Scientist: The target is a C-type cytochrome from Hufsiella ginkgonis: MTAVYSSCQDSSQLNYAWYYANGKQLYEQHCQNCHNADGSGLGALIPPLTDTVFMKERSGSLPCLVRDGVKGKMIVGGKPFDGEMPGNNKLADIDIAAVLTYVTNSFGNKQGIYETKRVGACVGVR

The starting minibinder has 75 residues: QNFLKNFSPKQIKKFQEIMKKQQKVETLEEMEKLKKREMKEVKKLGDKEFYKKVNQNMSKLFREIKKELKELKKQ

Co-folded model of the target and the binder:
């Protein structure tokens, strides 16, 4: 009975594919110039998105980092970063959810859909 | 690189509404039908550059969606 299972699986897979594909385009438009196509960042100036421990542990604060940017020191993969990341305050919550779905499922990360409601639940910086 | 950078808040809001509607449909067939309807509405706005950029974005997006669906079904 493949038709019933395929329909349920297809709907869930379509939802993921939509978020991921949109997120990839938003990443290319807003993030890639600094973080590179492979998420590697730039030495000590721009932190990598490949540090899966950081990306998992900070998963709840990622929308705030994307929307508001970063100013001040942070530690990624044991390395200090003290640069600035500009915010993206013109992105709607669904756009932020899409770019985070892409980022948290690329570069060695695999976290599933970053739900839009988690974007609205993000409070403060960090 | 930010294709929305040079467009008005009204145009940006229209694009974001399209994104929200697409996220809610449950099948690729429904999503493609919605895309066609939304592109007709964008064309009616009369800004050729906006239509061109949205159309390019949508074409790339659907190509990537289909690619991801194909990869997921291989699992």
């Amino acid at each position: 009975m493949t038709a019933v299972y395929s329909s349920c699986q297809d709907s869930s897979q379509l939802n993921y594919a939509w978020y991921y594909a949109n997120g990839k385009q938003l990443y290319e438009q807003h993030c890639q110039n600094c973080h590179n196509a492979d998420g590697s960042g730039l030495g000590a100036l721009i932190p990598p998105l490949t540090d899966t421990v950081f990306m998992k542990e900070r998963s709840g604060s990622l929308p705030c980092l994307v929307r508001d940017g970063v100013k001040g020191k942070m530690i990624v993969g044991g390395k200090p970063f003290d640069g600035e990341m500009p915010g993206n305050n013109k992105l709607a919550d669904i756009d932020i959810a899409a770019v985070l779905t892409y980022v948290t499922n690329s570069f060695g990360n695999k976290q599933g859909i970053y739900e839009t409601k988690r974007v609205g639940a993000c409070v403060g910086v960090r | 690189q930010n294709f929305l950078k040079n467009f008005s808040p009204k145009q940006i809001k229209k694009f974001q509404e399209i994104m929200k509607k697409q996220q809610k449909v449950e099948t690729l067939e429904e999503m493609e039908k919605l895309k066609k309807r939304e592109m007709k509405e964008v064309k009616k706005l009369g800004d050729k550059e906006f239509y061109k950029k949205v159309n390019q974005n949508m074409s790339k997006l659907f190509r990537e969606i289909k690619k991801e669906l194909k990869e997921l079904k291989k699992q």

Where do they meet?

Colleague: Mainly along the target's helical stretch from Ser11 to His30, with a neighbouring patch around Ala92, Ile94 and Asp95. The binder's second helix lies against target Trp18 and Tyr19, while its fourth runs past Ala17, Ala21 and Lys24. All structures and binding effects here are computed estimates and would take experiments to confirm.

Scientist: Take Glu68Asp+Lys73Glu. Binder Glu68 rests on target Ala17 and Tyr20, while Lys73 has no lasting contact.

Colleague: That candidate ranks far worse. Asp68 hardly reaches the target, Glu73 stays clear, and binder Glu64 leaves target Ala21. The shorter side chain at 68 probably covers too little surface.

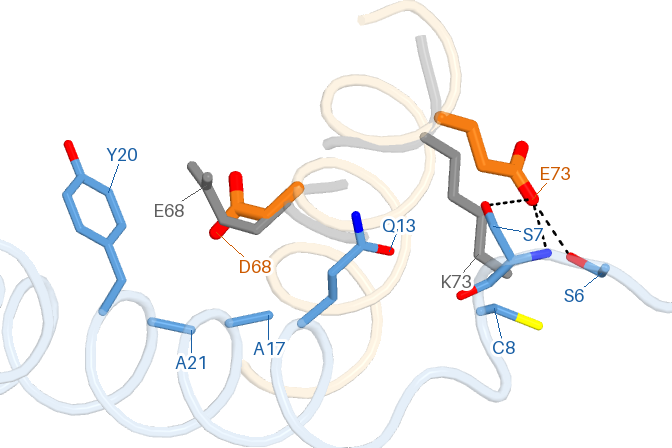
Glu68Asp+Lys73Glu near target Gln13, Ala17 and Tyr20, with old side chains gray, new ones orange and target residues blue. Only one of the repeated predictions is pictured each time, with dashes for its possible hydrogen bonds; the description keeps to bonds found in a majority of the models.

Scientist: What about Gln23Leu+Thr27Val? Gln23 hydrogen-bonds to target Asn15 and packs against Trp18, Tyr19 and Ile94; Thr27 grazes Leu14.

Colleague: It is a much poorer predicted binder, with no reliable placement on the target. Leucine cannot make glutamine's hydrogen bond, which may contribute.

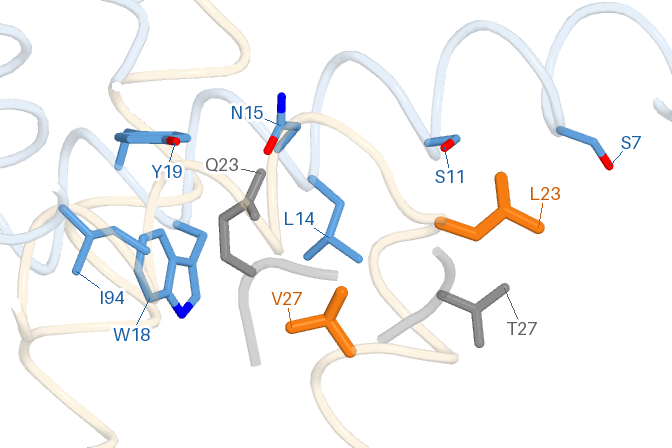
Gln23Leu+Thr27Val laid onto the earlier pose, near target Leu14, Asn15 and Trp18.

Scientist: And Gln16Arg+Gln22Leu? Gln16 skims target Lys90, Ala92 and Asp95, and Gln22 packs against and hydrogen-bonds to Trp18.

Colleague: The pair is predicted to be neutral, so the parent sequence stays. Arg16 hydrogen-bonds to the backbone of target Lys90, while Leu22 only brushes Trp18. Gain and loss may cancel.

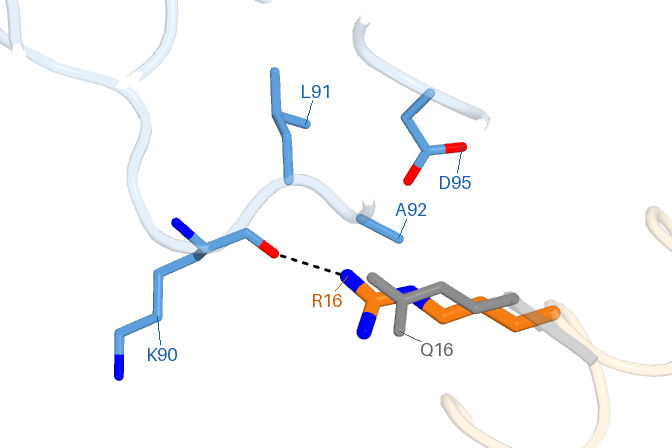
Gln16Arg beside target Lys90, Ala92 and Asp95.

Scientist: Gln16Ser+Leu61Glu changes that same glutamine, plus a leucine lying on target Ala21 and Asn22.

Colleague: It ranks much worse, and no dependable pose emerges. Putting a charge against alanine's methyl group is a plausible cost.

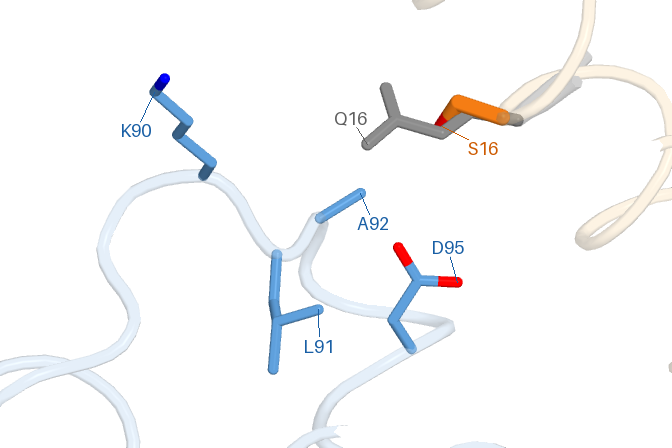
Gln16Ser laid onto the earlier pose, near target Lys90, Ala92 and Asp95.

Scientist: How does Gln16Glu+Ile65Leu fare? Ile65 sits on target Ala17 and Trp18.

Colleague: It is predicted to bind far more weakly. Leu65 adds contact with target Leu14, but Glu16 engages nothing consistently and binder Gln23 loses its bond to Asn15. Target Asp95 may repel the glutamate, or leucine's different branching may shift the fit.

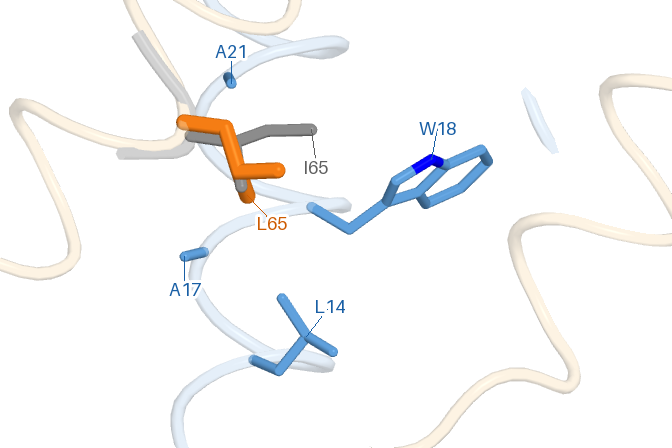
Ile65Leu among target Leu14, Ala17, Trp18 and Ala21.

Scientist: Phe3Leu+Glu68Asp shortens the glutamate on target Ala17 and Tyr20 again, and replaces a phenylalanine that grazes Gln29.

Colleague: This ranks worse. Leu3 remains peripheral, Asp68 keeps only Ala17, and binder Lys60 and Glu64 lose packing. Both aspartate candidates thus loosen the fourth helix's contacts.

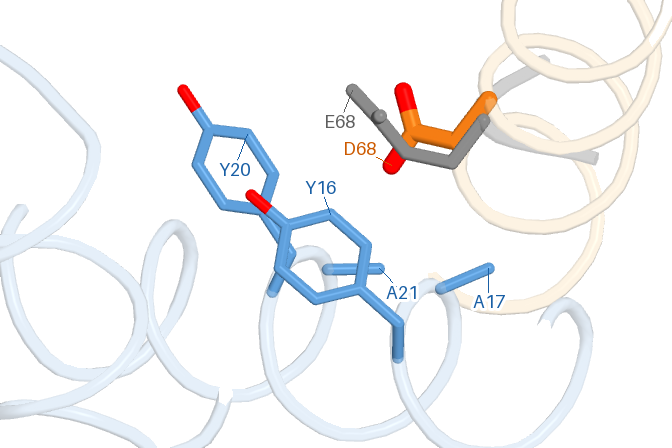
Glu68Asp beside target Ala17 and Tyr20.

Scientist: Then Glu26Lys+Glu68Val? Glu26, in a binder loop, lightly touches target Ser11 and Leu14.

Colleague: It ranks better and becomes the parent sequence. Val68 packs against target Tyr16 as well as Ala17 and Tyr20, and binder Glu64 gains packing on Lys24. Lys26 still touches only lightly. A nonpolar side chain probably suits those two rings and the methyl group, though neither edit is tested alone.

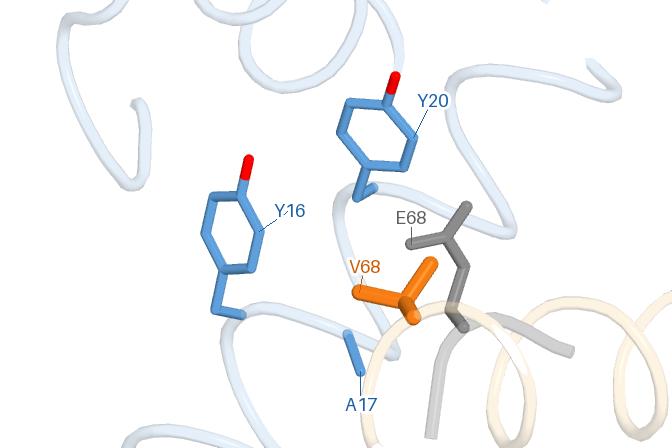
Glu68Val against target Tyr16, Ala17 and Tyr20.

Scientist: Consider Lys20His+Thr27Val. Lys20 just reaches target Ile94, and Thr27 just reaches Leu14.

Colleague: The pair is predicted to be strongly deleterious, leaving the pose uncertain. Such faint contacts don't explain that, although both Val27 candidates behave this way.

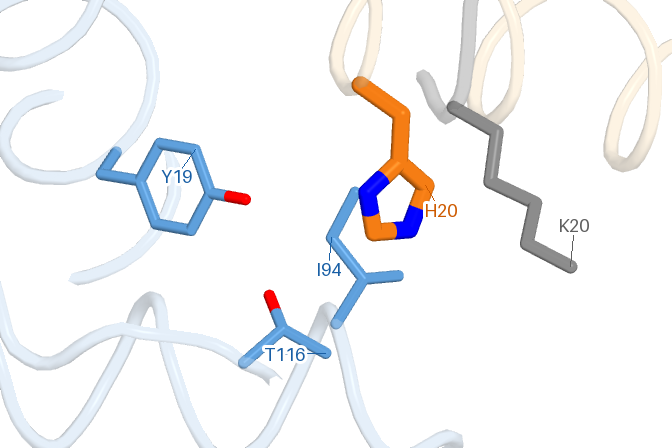
Lys20His near target Tyr19, Ile94 and Thr116.

Scientist: What of Phe3Val+Gln16Leu, at the light contacts with target Gln29 and the Ala92 patch?

Colleague: That is a poorer predicted binder. Val3 still grazes Gln29, and Leu16 packs on Ala92, so the contacts offer no clear cause. Losing phenylalanine's bulk might affect the binder's own fold.

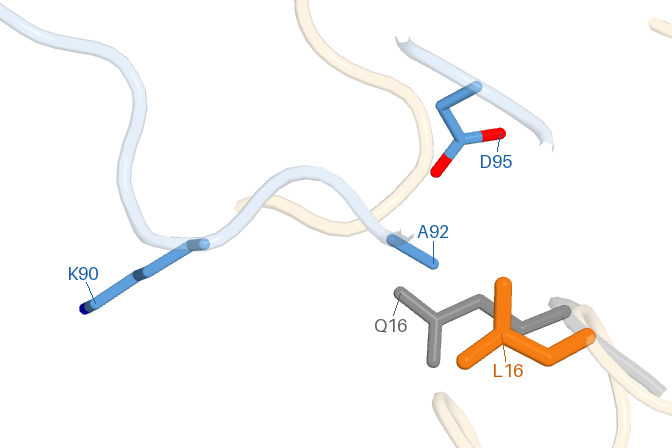
Gln16Leu near target Lys90, Ala92 and Asp95.

Scientist: Gln23Tyr+Leu61Ser replaces both the partner of target Asn15 and the leucine over Ala21 and Asn22.

Colleague: It ranks far worse, without a trustworthy pose. Tyrosine may crowd target Trp18 and Tyr19, while serine would give up leucine's nonpolar cover.

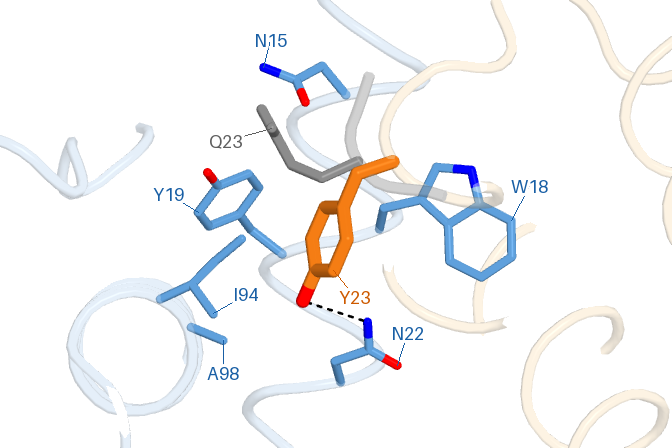
Gln23Tyr among target Asn15, Trp18, Tyr19 and Ile94.

Scientist: How about Gln16Tyr+Gln22Leu? Those are again the glutamines skimming the target's Ala92 patch and bonding to Trp18.

Colleague: This candidate is predicted to bind more tightly, and both edits enter the parent sequence. Binder Tyr16 packs on target Ala92, Ile94 and Asp95 and hydrogen-bonds to Asp95. Leu22 barely meets Trp18, binder Gln23 leaves Ile94, and Asn57 loses its bond to target Gln25. Since Leu22 with Arg16 is neutral on the earlier parent, the tyrosine is the likelier source of the gain.

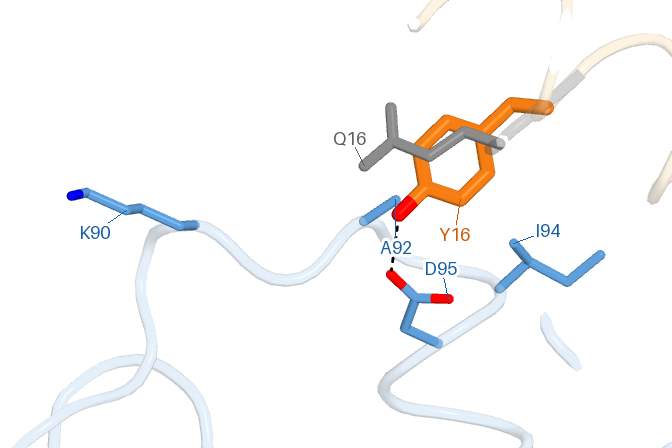
Gln16Tyr against target Ala92, Ile94 and Asp95.

Scientist: Now Gln23Arg+Leu61Met. Gln23 holds target Asn15, Trp18 and Tyr19, and Leu61 still covers Ala21 and Asn22.

Colleague: It is predicted to bind much more weakly. Arg23 keeps the aromatic contacts and reaches Ile94, but drops the Asn15 bond. Met61 moves to Trp18, and binder Asn2 lets go of target Gln29. Longer side chains apparently fit these places less well.

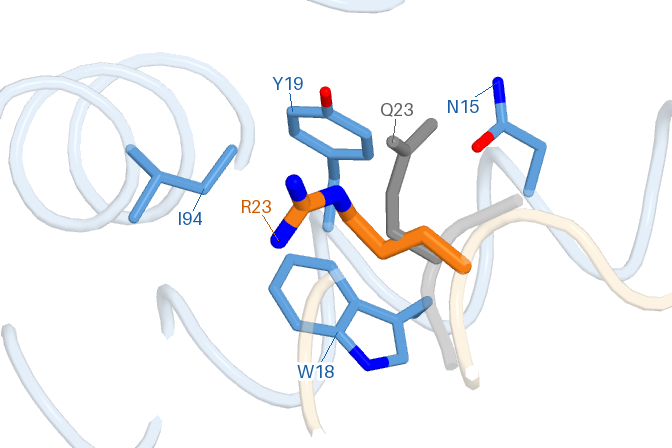
Gln23Arg near target Asn15, Trp18, Tyr19 and Ile94.

Scientist: And Gln23Arg+Ile65Val, which also trims the isoleucine on target Ala17 and Trp18?

Colleague: It ranks far worse. Val65 keeps both partners, and binder Leu22 and Leu61 gain packing on Trp18, but Met31 leaves target Leu14 and Asn2 no longer packs on Gln29. Arg23 again lacks the Asn15 bond, a possible shared cause.

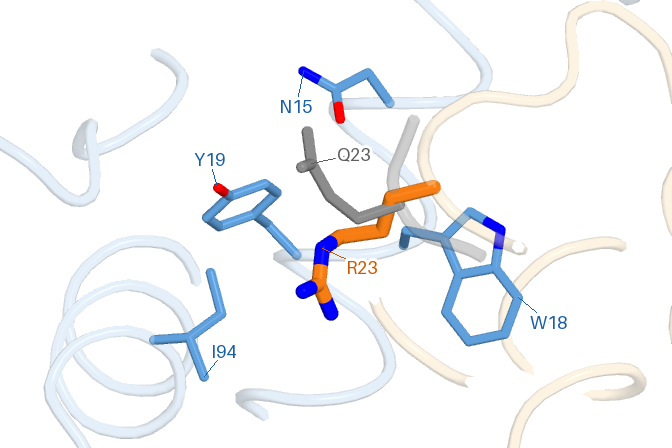
Gln23Arg beside target Asn15, Trp18 and Tyr19.

Scientist: Tyr16Gln+Met31Val removes the binder tyrosine bonded to target Asp95, and a methionine lying on Leu14 and Trp18.

Colleague: The prediction is strongly deleterious. Gln16 has no stable contact, Val31 only grazes Leu14, and binder Gln23 loses its bond to Asn15. Both replacements seem too small to fill their places.

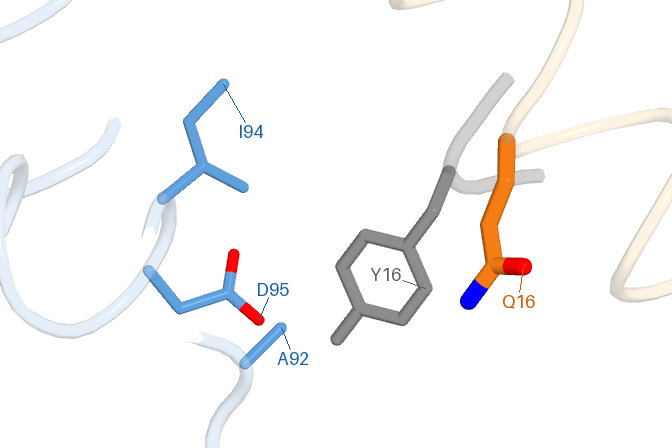
Tyr16Gln near target Ala92, Ile94 and Asp95.

Scientist: What about Gln1Thr+Tyr16Phe? Gln1 brushes target residues including Gln29 and His30, and the tyrosine on the Asp95 patch loses just its hydroxyl.

Colleague: It is a far poorer predicted binder. Neither new residue keeps steady contact, and binder Asn2 loses its backbone hydrogen bond to Gln29. The hydroxyl may be what holds the ring on the target, though Thr1 could share the blame.

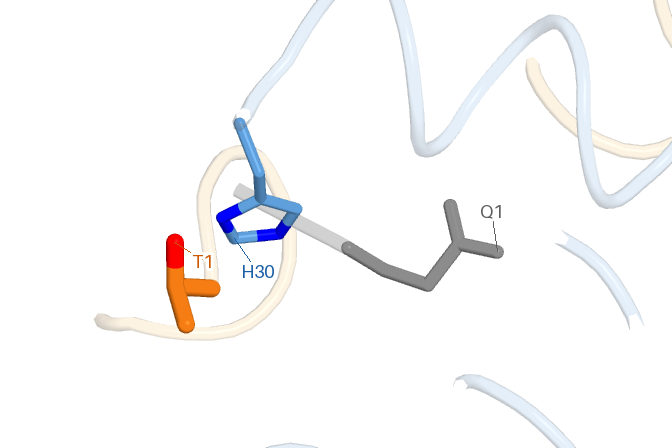
Gln1Thr near target His30, with the old binder laid onto the new pose.

Scientist: Take Leu61Trp+Ile65Trp, at the residues covering target Ala21 and Asn22, and Ala17 and Trp18.

Colleague: It ranks much worse and has no convincing pose. The helices probably sit too close there for two indole rings.

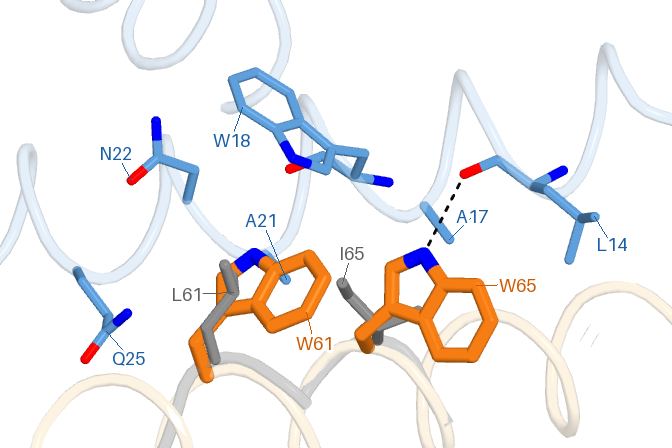
Leu61Trp+Ile65Trp near target Ala17, Trp18, Ala21 and Asn22.

Scientist: And Val68Arg+Lys73Tyr? Val68 lies on target Tyr16, Ala17 and Tyr20, while Lys73 makes no regular contact.

Colleague: That is predicted to be deleterious. Arg68 keeps all three partners and adds a hydrogen bond to target Tyr16, while Tyr73 grazes Gln13. The contacts alone don't explain the drop; partly burying a flexible, charged group may cost more than the bond returns.

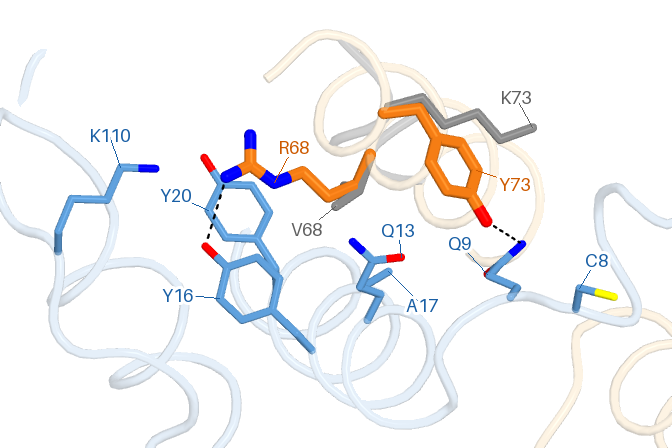
Val68Arg+Lys73Tyr near target Gln13, Tyr16, Ala17 and Tyr20.

Scientist: How does Gln23Asn+Ile65Gln do? It shortens the partner of target Asn15 and puts an amide where isoleucine meets Ala17 and Trp18.

Colleague: It ranks worse. Asn23 hydrogen-bonds to Trp18 instead of Asn15, and Gln65 keeps its packing while bonding to the backbone of target Leu14. Binder Gln1 and Asn57 gain bonds to target Gln25, but Lys60 stops packing there and Leu61 leaves Ala21. The extra hydrogen bonds apparently don't repay the disturbed fit.

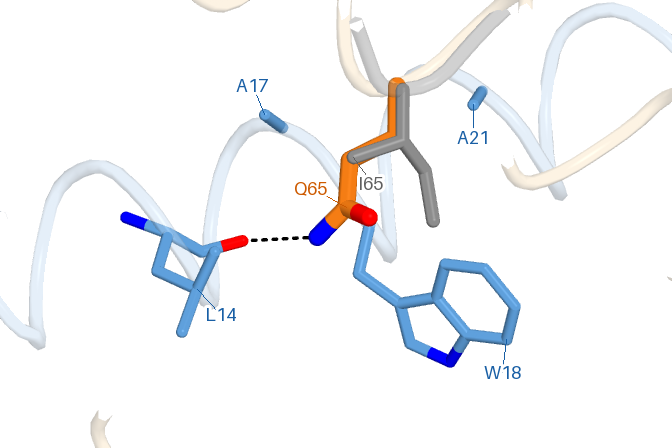
Ile65Gln among target Leu14, Ala17, Trp18 and Ala21.

Scientist: Which design comes out best overall?

Colleague: The one carrying Gln16Tyr+Gln22Leu+Glu26Lys+Glu68Val. It ranks far better than the start, and its interface is predicted with confidence.

Its sequence is: QNFLKNFSPKQIKKFYEIMKKLQKVKTLEEMEKLKKREMKEVKKLGDKEFYKKVNQNMSKLFREIKKVLKELKKQ

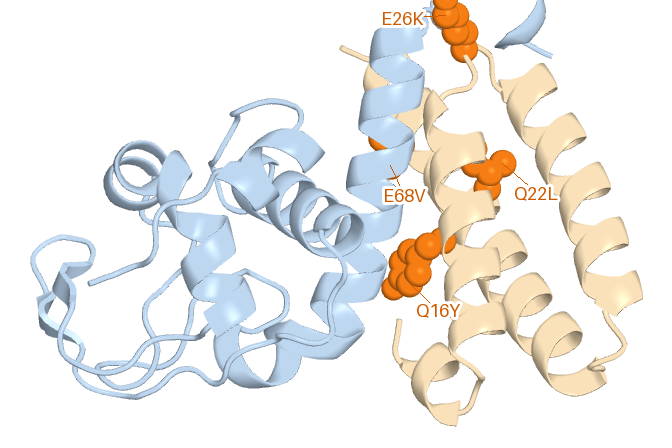
The final complex, with the target pale blue, the binder pale orange and side chains that differ from the start as orange spheres.

Scientist: So what does this target want from a binder?

Colleague: The predictions favor close nonpolar packing along the target helix: binder Leu61 over Ala21, Ile65 over Ala17 and Trp18, and a compact valine at 68 against Tyr16 and Tyr20. Binder Met19, Met31, Leu69 and Leu72 extend that cover, while Lys60 and Glu64 form salt bridges with target Glu28 and Lys24.

They also favor two well-placed polar groups: a glutamine at binder 23 that reaches target Asn15, and a tyrosine at 16 whose ring covers Ala92 and Ile94 while its hydroxyl meets Asp95.

They disfavor charge at binder 68, replacing Gln23 or Tyr16, shrinking Met31, and changing the shape or polarity of 61 and 65. Because every edit comes paired with another, these single-position preferences remain inferences.